Substitutions in a minibinder against GemA

The target was the GemA protein from Paenibacillaceae: MKITPEQRRKIFGIQKQHGIETDDLYSLVEQISGNRSISALTKEQGIKLIDRLCKIVGEVPKPREHRASEAMIGYIRKLEQELGWKDDPNRLLGFMKRMTGVDRLEWLTKQQGIKLIEGLKNMRGRADRRAAP

The starting minibinder was: NEEEEEEKGYLILEKILRKFKRELRAGKMTKEEVFDAFEEQLNEFIEENPGLEEFADDFIELFFDILDQ

Structure prediction before any mutation:
């Protein structure tokens, strides 16, 4: 019985969500089936692959693409300064904790960094409108 | 000259970002997927033009400014 479309979507969903490199994914596929082809997997092999992927991501490998980059953190710092929050570090940290659940910039994922930047830009837009008469 | 190279880089990145914006609006990519693709392009661009690394956060700002339109 062949791998189902639902299993294939889950495999690629886990890959994208956790930043698994494509070569690492296909190496694991080869380990399970002897073949580097996901479409050639059986339904049972698809279950094994999904189970292995869930265990791997639960052991917290830190994919480089999942973490907010130094450039992204730099832009967050610029937005903090533009808002005038530099003299009150609790404002950025409190806002970040409310938006993302983390209280340290170096712990941000890219998704959390995007959320934080969008929120900070919205605050900057409000500040710009209030500064204009 | 350096100012012209920065302006050319900005125009190239802006064009790429407008393509990504169209793909985002069409539902073909999520914002996270678009950002990942942009950051890959930015890193390659900086490797070819190392003097632009100090503007990396400005290029991130460009990403969010264009996608907010």
């Amino acid at each position: 019985m062949k791998i189902t479309p639902e299993q294939r979507r889950k495999i690629f969903g886990i890959q994208k969500q956790h930043g698994i490199e494509t070569d690492d994914l296909y190496s694991l596929v080869e380990q399970i089936s002897g073949n580097r082809s996901i479409s050639a997997l059986t339904k049972e092999q698809g279950i094994k692959l999904i189970d292995r992927l869930c265990k791997i991501v639960g052991e917290v490998p830190k994919p480089r693409e999942h973490r907010a980059s130094e450039a992204m953190i730099g832009y967050i710092r610029k937005l903090e300064q533009e808002l005038g929050w530099k003299d009150d570090p609790n404002r950025l940290l409190g806002f970040m904790k409310r938006m993302t659940g983390v209280d340290r910039l170096e712990w941000l994922t890219k998704q959390q960094g995007i959320k934080l930047i969008e929120g900070l830009k919205n605050m900057r837009g409000r500040a710009d409108r209030r500064a204009a008469p | 000259n350096e100012e012209e190279e920065e302006e050319k880089g900005y125009l190239i990145l802006e064009k790429i970002l407008r393509k990504f914006k169209r793909e985002l609006r069409a539902g073909k990519m999520t914002k996270e997927e678009v950002f990942d693709a942009f950051e890959e392009q930015l890193n390659e661009f900086i490797e070819e033009n190392p003097g632009l690394e100090e503007f990396a956060d400005d290029f991130i700002e460009l990403f969010f400014d264009i996608l907010d339109q």

All structures and binding outcomes described here were computational predictions, with no measurements behind them.

The first trial made p.Glu32Leu in the binder's second helix, where the glutamate had rested against target Gln111. After this substitution the binder showed a gain in predicted affinity, and it became the incumbent. Leu32 lay against both Gln111 and Lys110 of the target, so the leucine probably suited the aliphatic stems of these polar side chains.

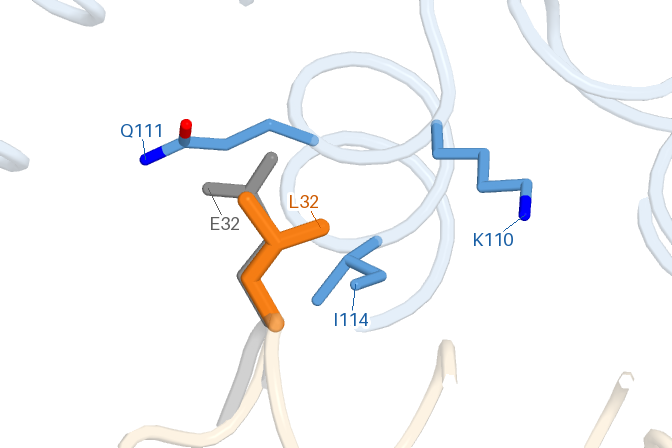
The p.Glu32Leu site, with the old side chain in gray, the new one in orange, and target Lys110, Gln111 and Ile114 in blue. Only one of the repeated predictions is pictured each time, with dashes for its possible hydrogen bonds; the text follows the consensus of the predictions, so the two can differ.

Next came p.Val34Met, at a position in the same helix with no persistent target contact. Introducing it raised the modelled affinity, and it was kept. Met34 also stayed clear of the target, and binder Leu32 lost its contact with target Gln111, so the contacts did not explain the gain.

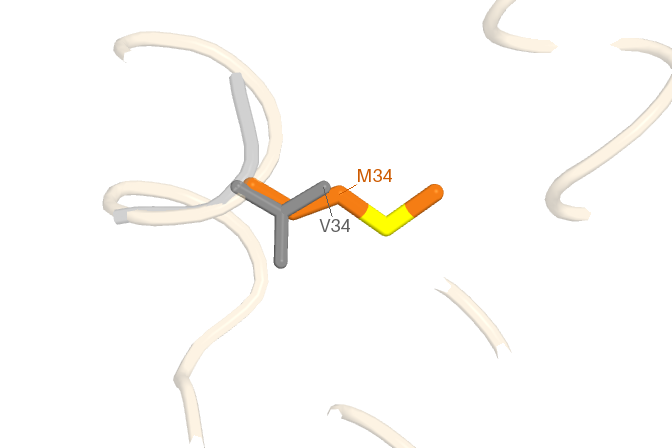
The p.Val34Met site, with no target residue near enough to draw.

In p.Asp36Thr, the residue replaced had formed a salt bridge with target Lys110. Incorporating threonine did not appreciably alter predicted affinity, and the incumbent stayed. Thr36 only grazed the lysine, which suggested that this salt bridge was dispensable.

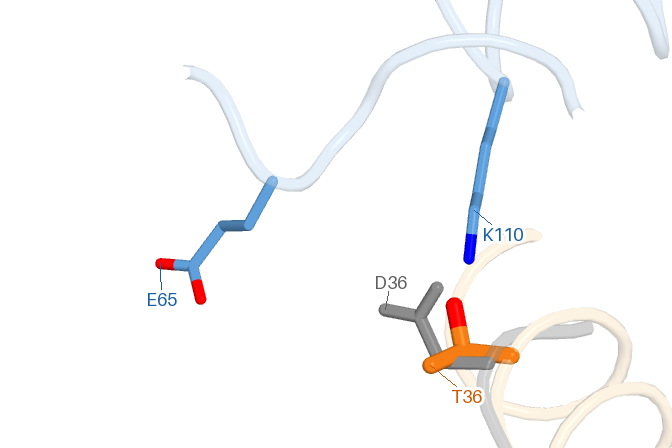
The p.Asp36Thr site beside target Glu65 and Lys110.

On the binder's third helix, p.Asp65Trp replaced an aspartate paired with target Lys121. The variant showed a loss in computed affinity and was set aside. Trp65 found no lasting partner on the target, so a useful charge pair had apparently been given up for nothing.

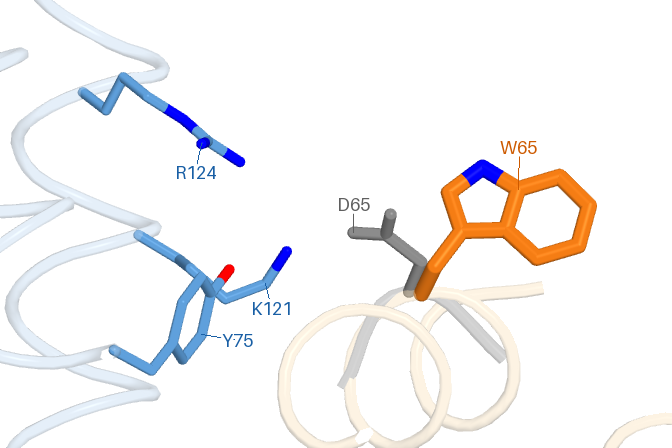
The p.Asp65Trp site with target Tyr75, Lys121 and Arg124.

The double substitution p.Glu39Asp/p.Glu61Leu involved both helices. Binder Glu39 had made a hydrogen bond to target Ser69 and a salt bridge to Lys110; binder Glu61 had lain against target Tyr75 and paired with Lys78, close to the like charge of Glu82. Introducing the pair lowered predicted affinity sharply, and it was discarded. No reliable bound arrangement emerged. The shorter aspartate may have fallen short of its partners, and leucine could not form a salt bridge, but the two effects could not be separated.

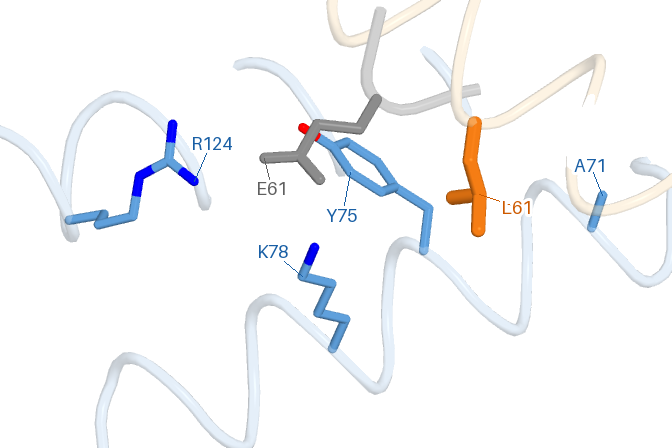
The p.Glu61Leu site with target Ala71, Tyr75, Lys78 and Arg124.

The next trial, p.Phe35Asp, replaced a second-helix ring that had sat against target Met72, Lys110 and Ile114. Incorporating aspartate greatly reduced expected affinity, and Phe35 was retained. The variant could not be placed on the target with confidence, probably because a small, charged group was a poor match for a largely nonpolar patch.

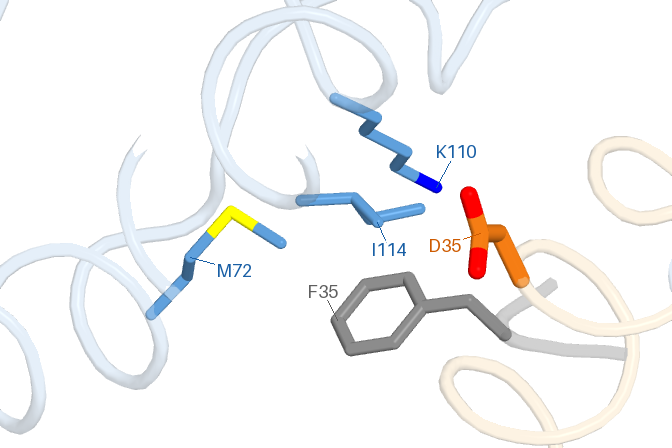
The p.Phe35Asp variant overlaid on the earlier pose, with target Met72, Lys110 and Ile114.

With p.Ile60Phe, the change fell on a third-helix residue touching target Ala71, Met72 and Tyr75. The binder gained predicted affinity and became the new incumbent. Phe60 touched the same residues, but the binder shifted. Its Glu61 left target Lys78 for a salt bridge with Lys121 and a hydrogen bond to Tyr75, its Asp57 traded target Gly74 for Lys78, and its Asp58 lost a salt bridge to Lys78. The larger ring plausibly filled the patch better, though the rearranged polar contacts may also have contributed.

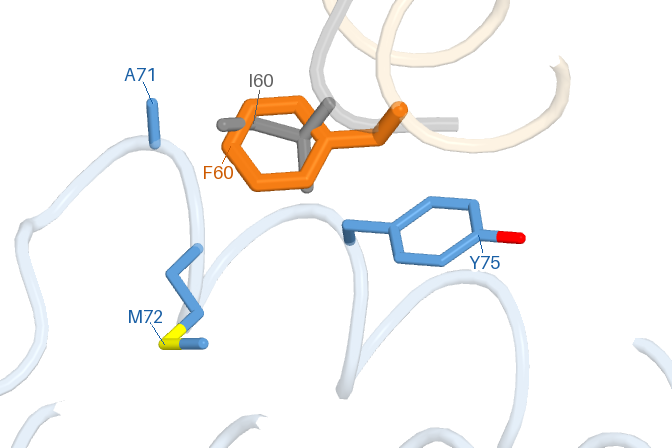
The p.Ile60Phe site with target Ala71, Met72 and Tyr75.

One helical turn away, p.Asp57Asn altered a residue lying against target Tyr75 and Lys78. Introducing it kept modelled affinity about level, and the incumbent stood. Asn57 made the same contacts, so the negative charge seemed unnecessary there.

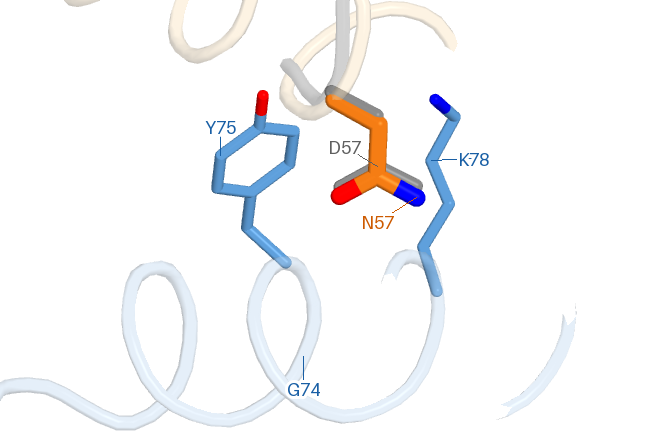
The p.Asp57Asn site with target Gly74, Tyr75 and Lys78.

Back on the second helix, p.Lys31His replaced a lysine that had leaned on target Ile114 and paired with Glu118. Histidine reduced predicted affinity by a large margin and was not adopted. The model gave no trustworthy pose. Being shorter and mostly neutral, histidine presumably could not maintain the salt bridge.

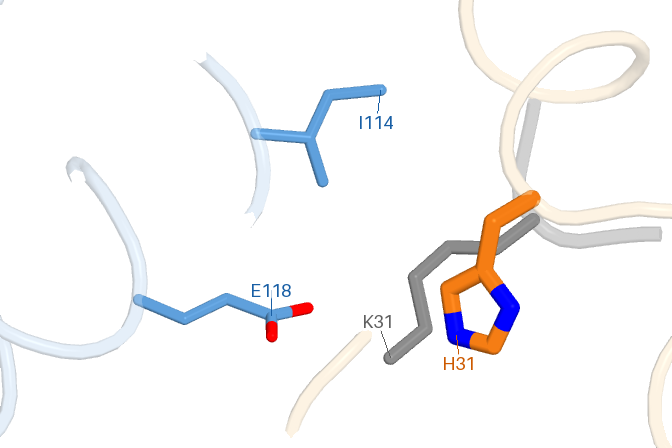
The p.Lys31His site with target Ile114 and Glu118.

The trial of p.Asp57Asn/p.Phe60Val changed the aspartate beside target Tyr75 and Lys78 together with the ring on target Ala71, Met72 and Tyr75. Afterwards the binder showed a loss in computed affinity relative to the incumbent, which remained in place. Val60 kept the ring's partners, while Asn57 touched target Gly74 and Tyr75. The binder moved, and its Glu61 gave up the hydrogen bond to target Tyr75 and salt bridges to Lys121 and Arg124, returning to Lys78 near Glu82. Since p.Asp57Asn alone had been neutral, the smaller valine was the likelier cause.

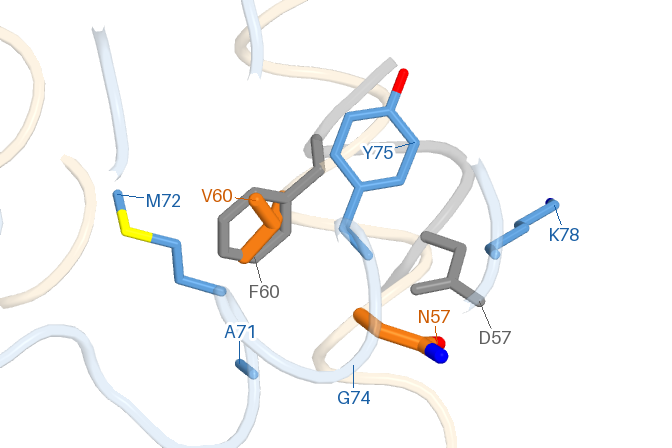
The p.Asp57Asn/p.Phe60Val sites with target Ala71, Met72, Gly74, Tyr75 and Lys78.

In p.Phe64Asn, the outgoing third-helix ring had contacted target Tyr75, Ile114, Ile117, Glu118 and Lys121. Introducing asparagine lowered expected affinity steeply, and the substitution was dropped. No dependable complex was obtained. A small amide was probably unable to cover the broad surface that the ring had buried.

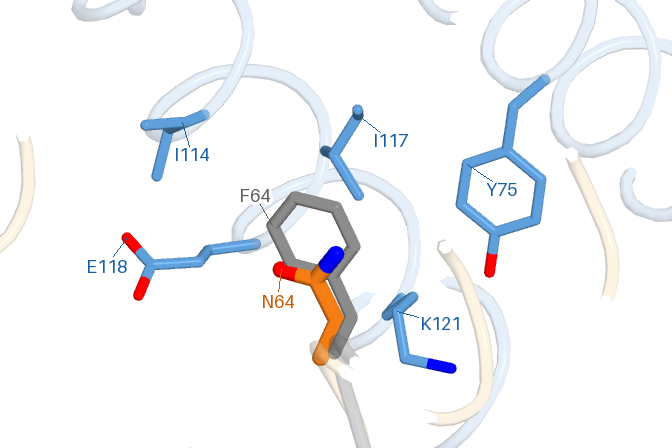
The p.Phe64Asn variant overlaid on the earlier pose, with target Tyr75, Ile114, Ile117, Glu118 and Lys121.

Then p.Asp57Ile revisited the aspartate next to target Tyr75 and Lys78. Incorporating isoleucine reduced predicted affinity, so Asp57 stayed. Ile57 touched target Gly74 and Tyr75 in a shifted pose. Binder Glu61 again moved to target Lys78 near Glu82, losing its hydrogen bond to Tyr75 and its bridge to Lys121. Binder Leu32 came away from target Lys110, although binder Asp68 gained a bridge to target Lys121. As asparagine had been tolerated, the branched, nonpolar side chain seemed more to blame than the missing charge.

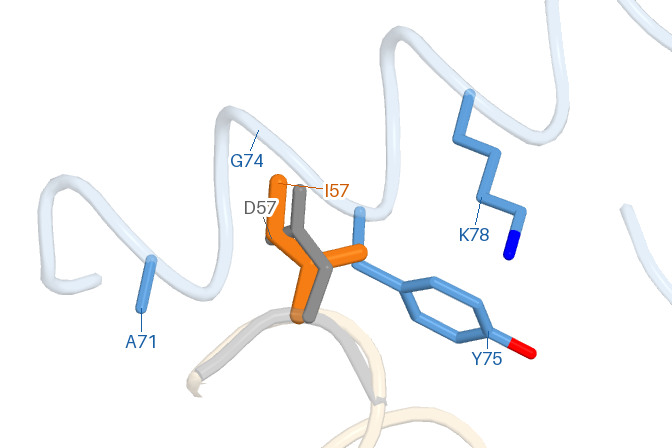
The p.Asp57Ile site with target Ala71, Gly74, Tyr75 and Lys78.

The pair p.Glu7Arg/p.Glu61Asp combined a first-helix position lacking stable target contact with the glutamate that engaged target Tyr75, Lys121 and Arg124. The variant showed rough parity with the incumbent in modelled affinity and was not carried forward. Arg7 stayed off the target, while Asp61 kept the packing and hydrogen bond with Tyr75 and paired with target Lys78 instead. An acid here could apparently use either set of basic partners, so pairing with Lys78 was not in itself a liability.

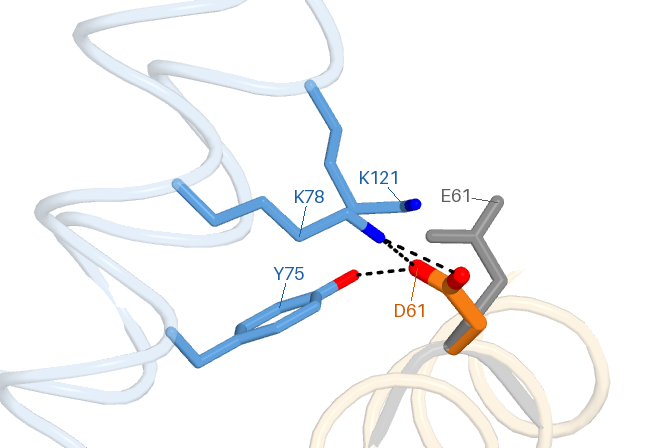
The p.Glu61Asp site with target Tyr75, Lys78 and Lys121.

With p.Phe35Trp, the ring against target Met72, Lys110 and Ile114 was enlarged. This lowered predicted affinity, and the incumbent was unchanged. Trp35 still reached Met72 and Ile114 but no longer Lys110, and the binder shifted. Taken with the aspartate result, this suggested a site that preferred a nonpolar ring of phenylalanine's size.

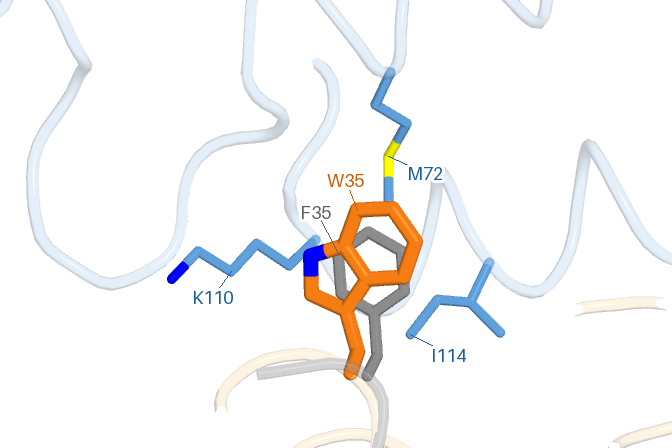
The p.Phe35Trp site with target Met72, Lys110 and Ile114.

In p.Asp36Trp/p.Asp68Met, the first aspartate had paired with target Lys110, and the second, at the end of the third helix, had no consistent contact in the incumbent. Incorporating both boosted computed affinity, and both were kept. Trp36 lay against target Arg64 and Lys110, and Met68 against target Glu118 and Lys121. Each plausibly added nonpolar contact along the stems of charged side chains, but neither was tested alone.

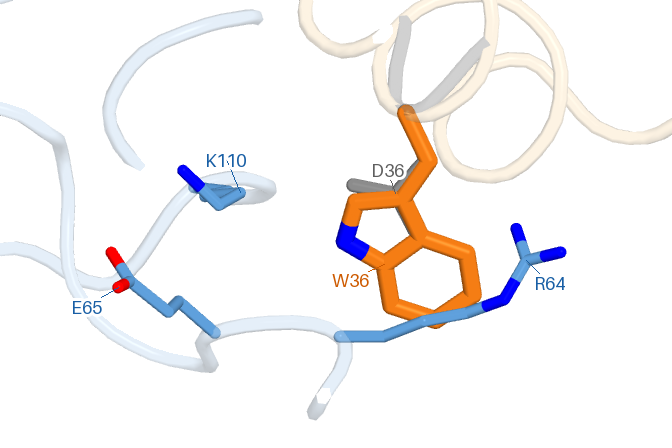
The p.Asp36Trp site with target Arg64, Glu65 and Lys110.

The trial of p.Trp36Asn/p.Asp58Gln replaced that tryptophan on target Arg64 and Lys110, along with a third-helix aspartate that only brushed target Lys78. The binder showed about the same predicted affinity as the incumbent, which was retained. In a shifted pose, Asn36 hydrogen-bonded to Lys110 and Gln58 made no sustained contact. The tryptophan therefore looked replaceable, hinting, without proof, that Met68 had mattered in the preceding gain.

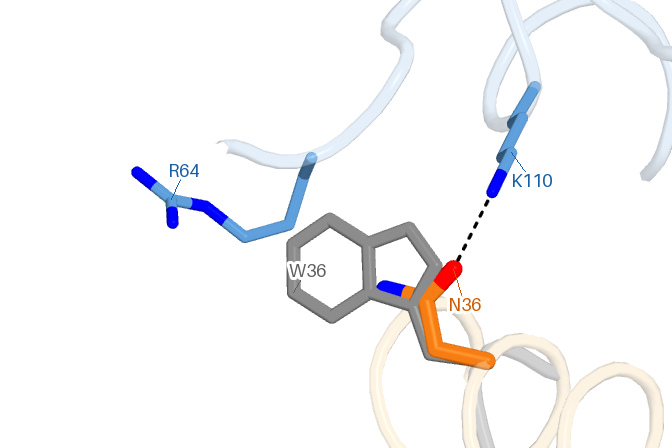
The p.Trp36Asn site with target Arg64 and Lys110.

The best design overall carried p.Glu32Leu/p.Val34Met/p.Asp36Trp/p.Ile60Phe/p.Asp68Met, had a confidently modelled interface, and was predicted to bind far better than the starting minibinder.

Its sequence was: NEEEEEEKGYLILEKILRKFKRELRAGKMTKLEMFWAFEEQLNEFIEENPGLEEFADDFFELFFDILMQ

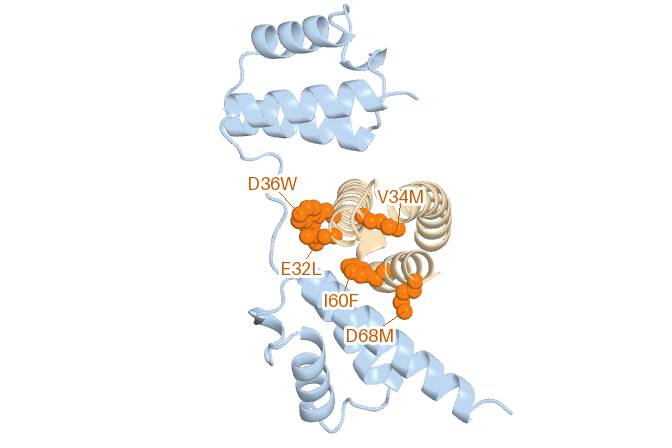
The whole final complex, with the target in pale blue, the binder in pale orange, and the substituted side chains as orange spheres.

Against GemA, the predictions favored an interface built on three phenylalanines from the binder's second and third helices: Phe35 on target Met72, Lys110 and Ile114, Phe60 on target Ala71, Met72 and Tyr75, and Phe64 on target Ile114, Ile117, Glu118 and Lys121. Around these they favored complementary charges, with binder Lys31 facing target Glu118 and binder Asp65 facing target Lys121. Binder Glu39 and an acid at position 61 also seemed worth keeping, although that evidence came from paired substitutions. Nonpolar residues were favored at binder position 32 and possibly 68, and Met34 helped for reasons that remained unclear, while position 36 accepted varied side chains and position 57 took aspartate or asparagine.

The predictions argued most strongly against small polar residues in place of binder Phe35 or Phe64, histidine at 31, and the combination of Asp39 with Leu61. They also disfavored tryptophan at 35 or 65, isoleucine at 57, and smaller branched side chains in place of Phe60.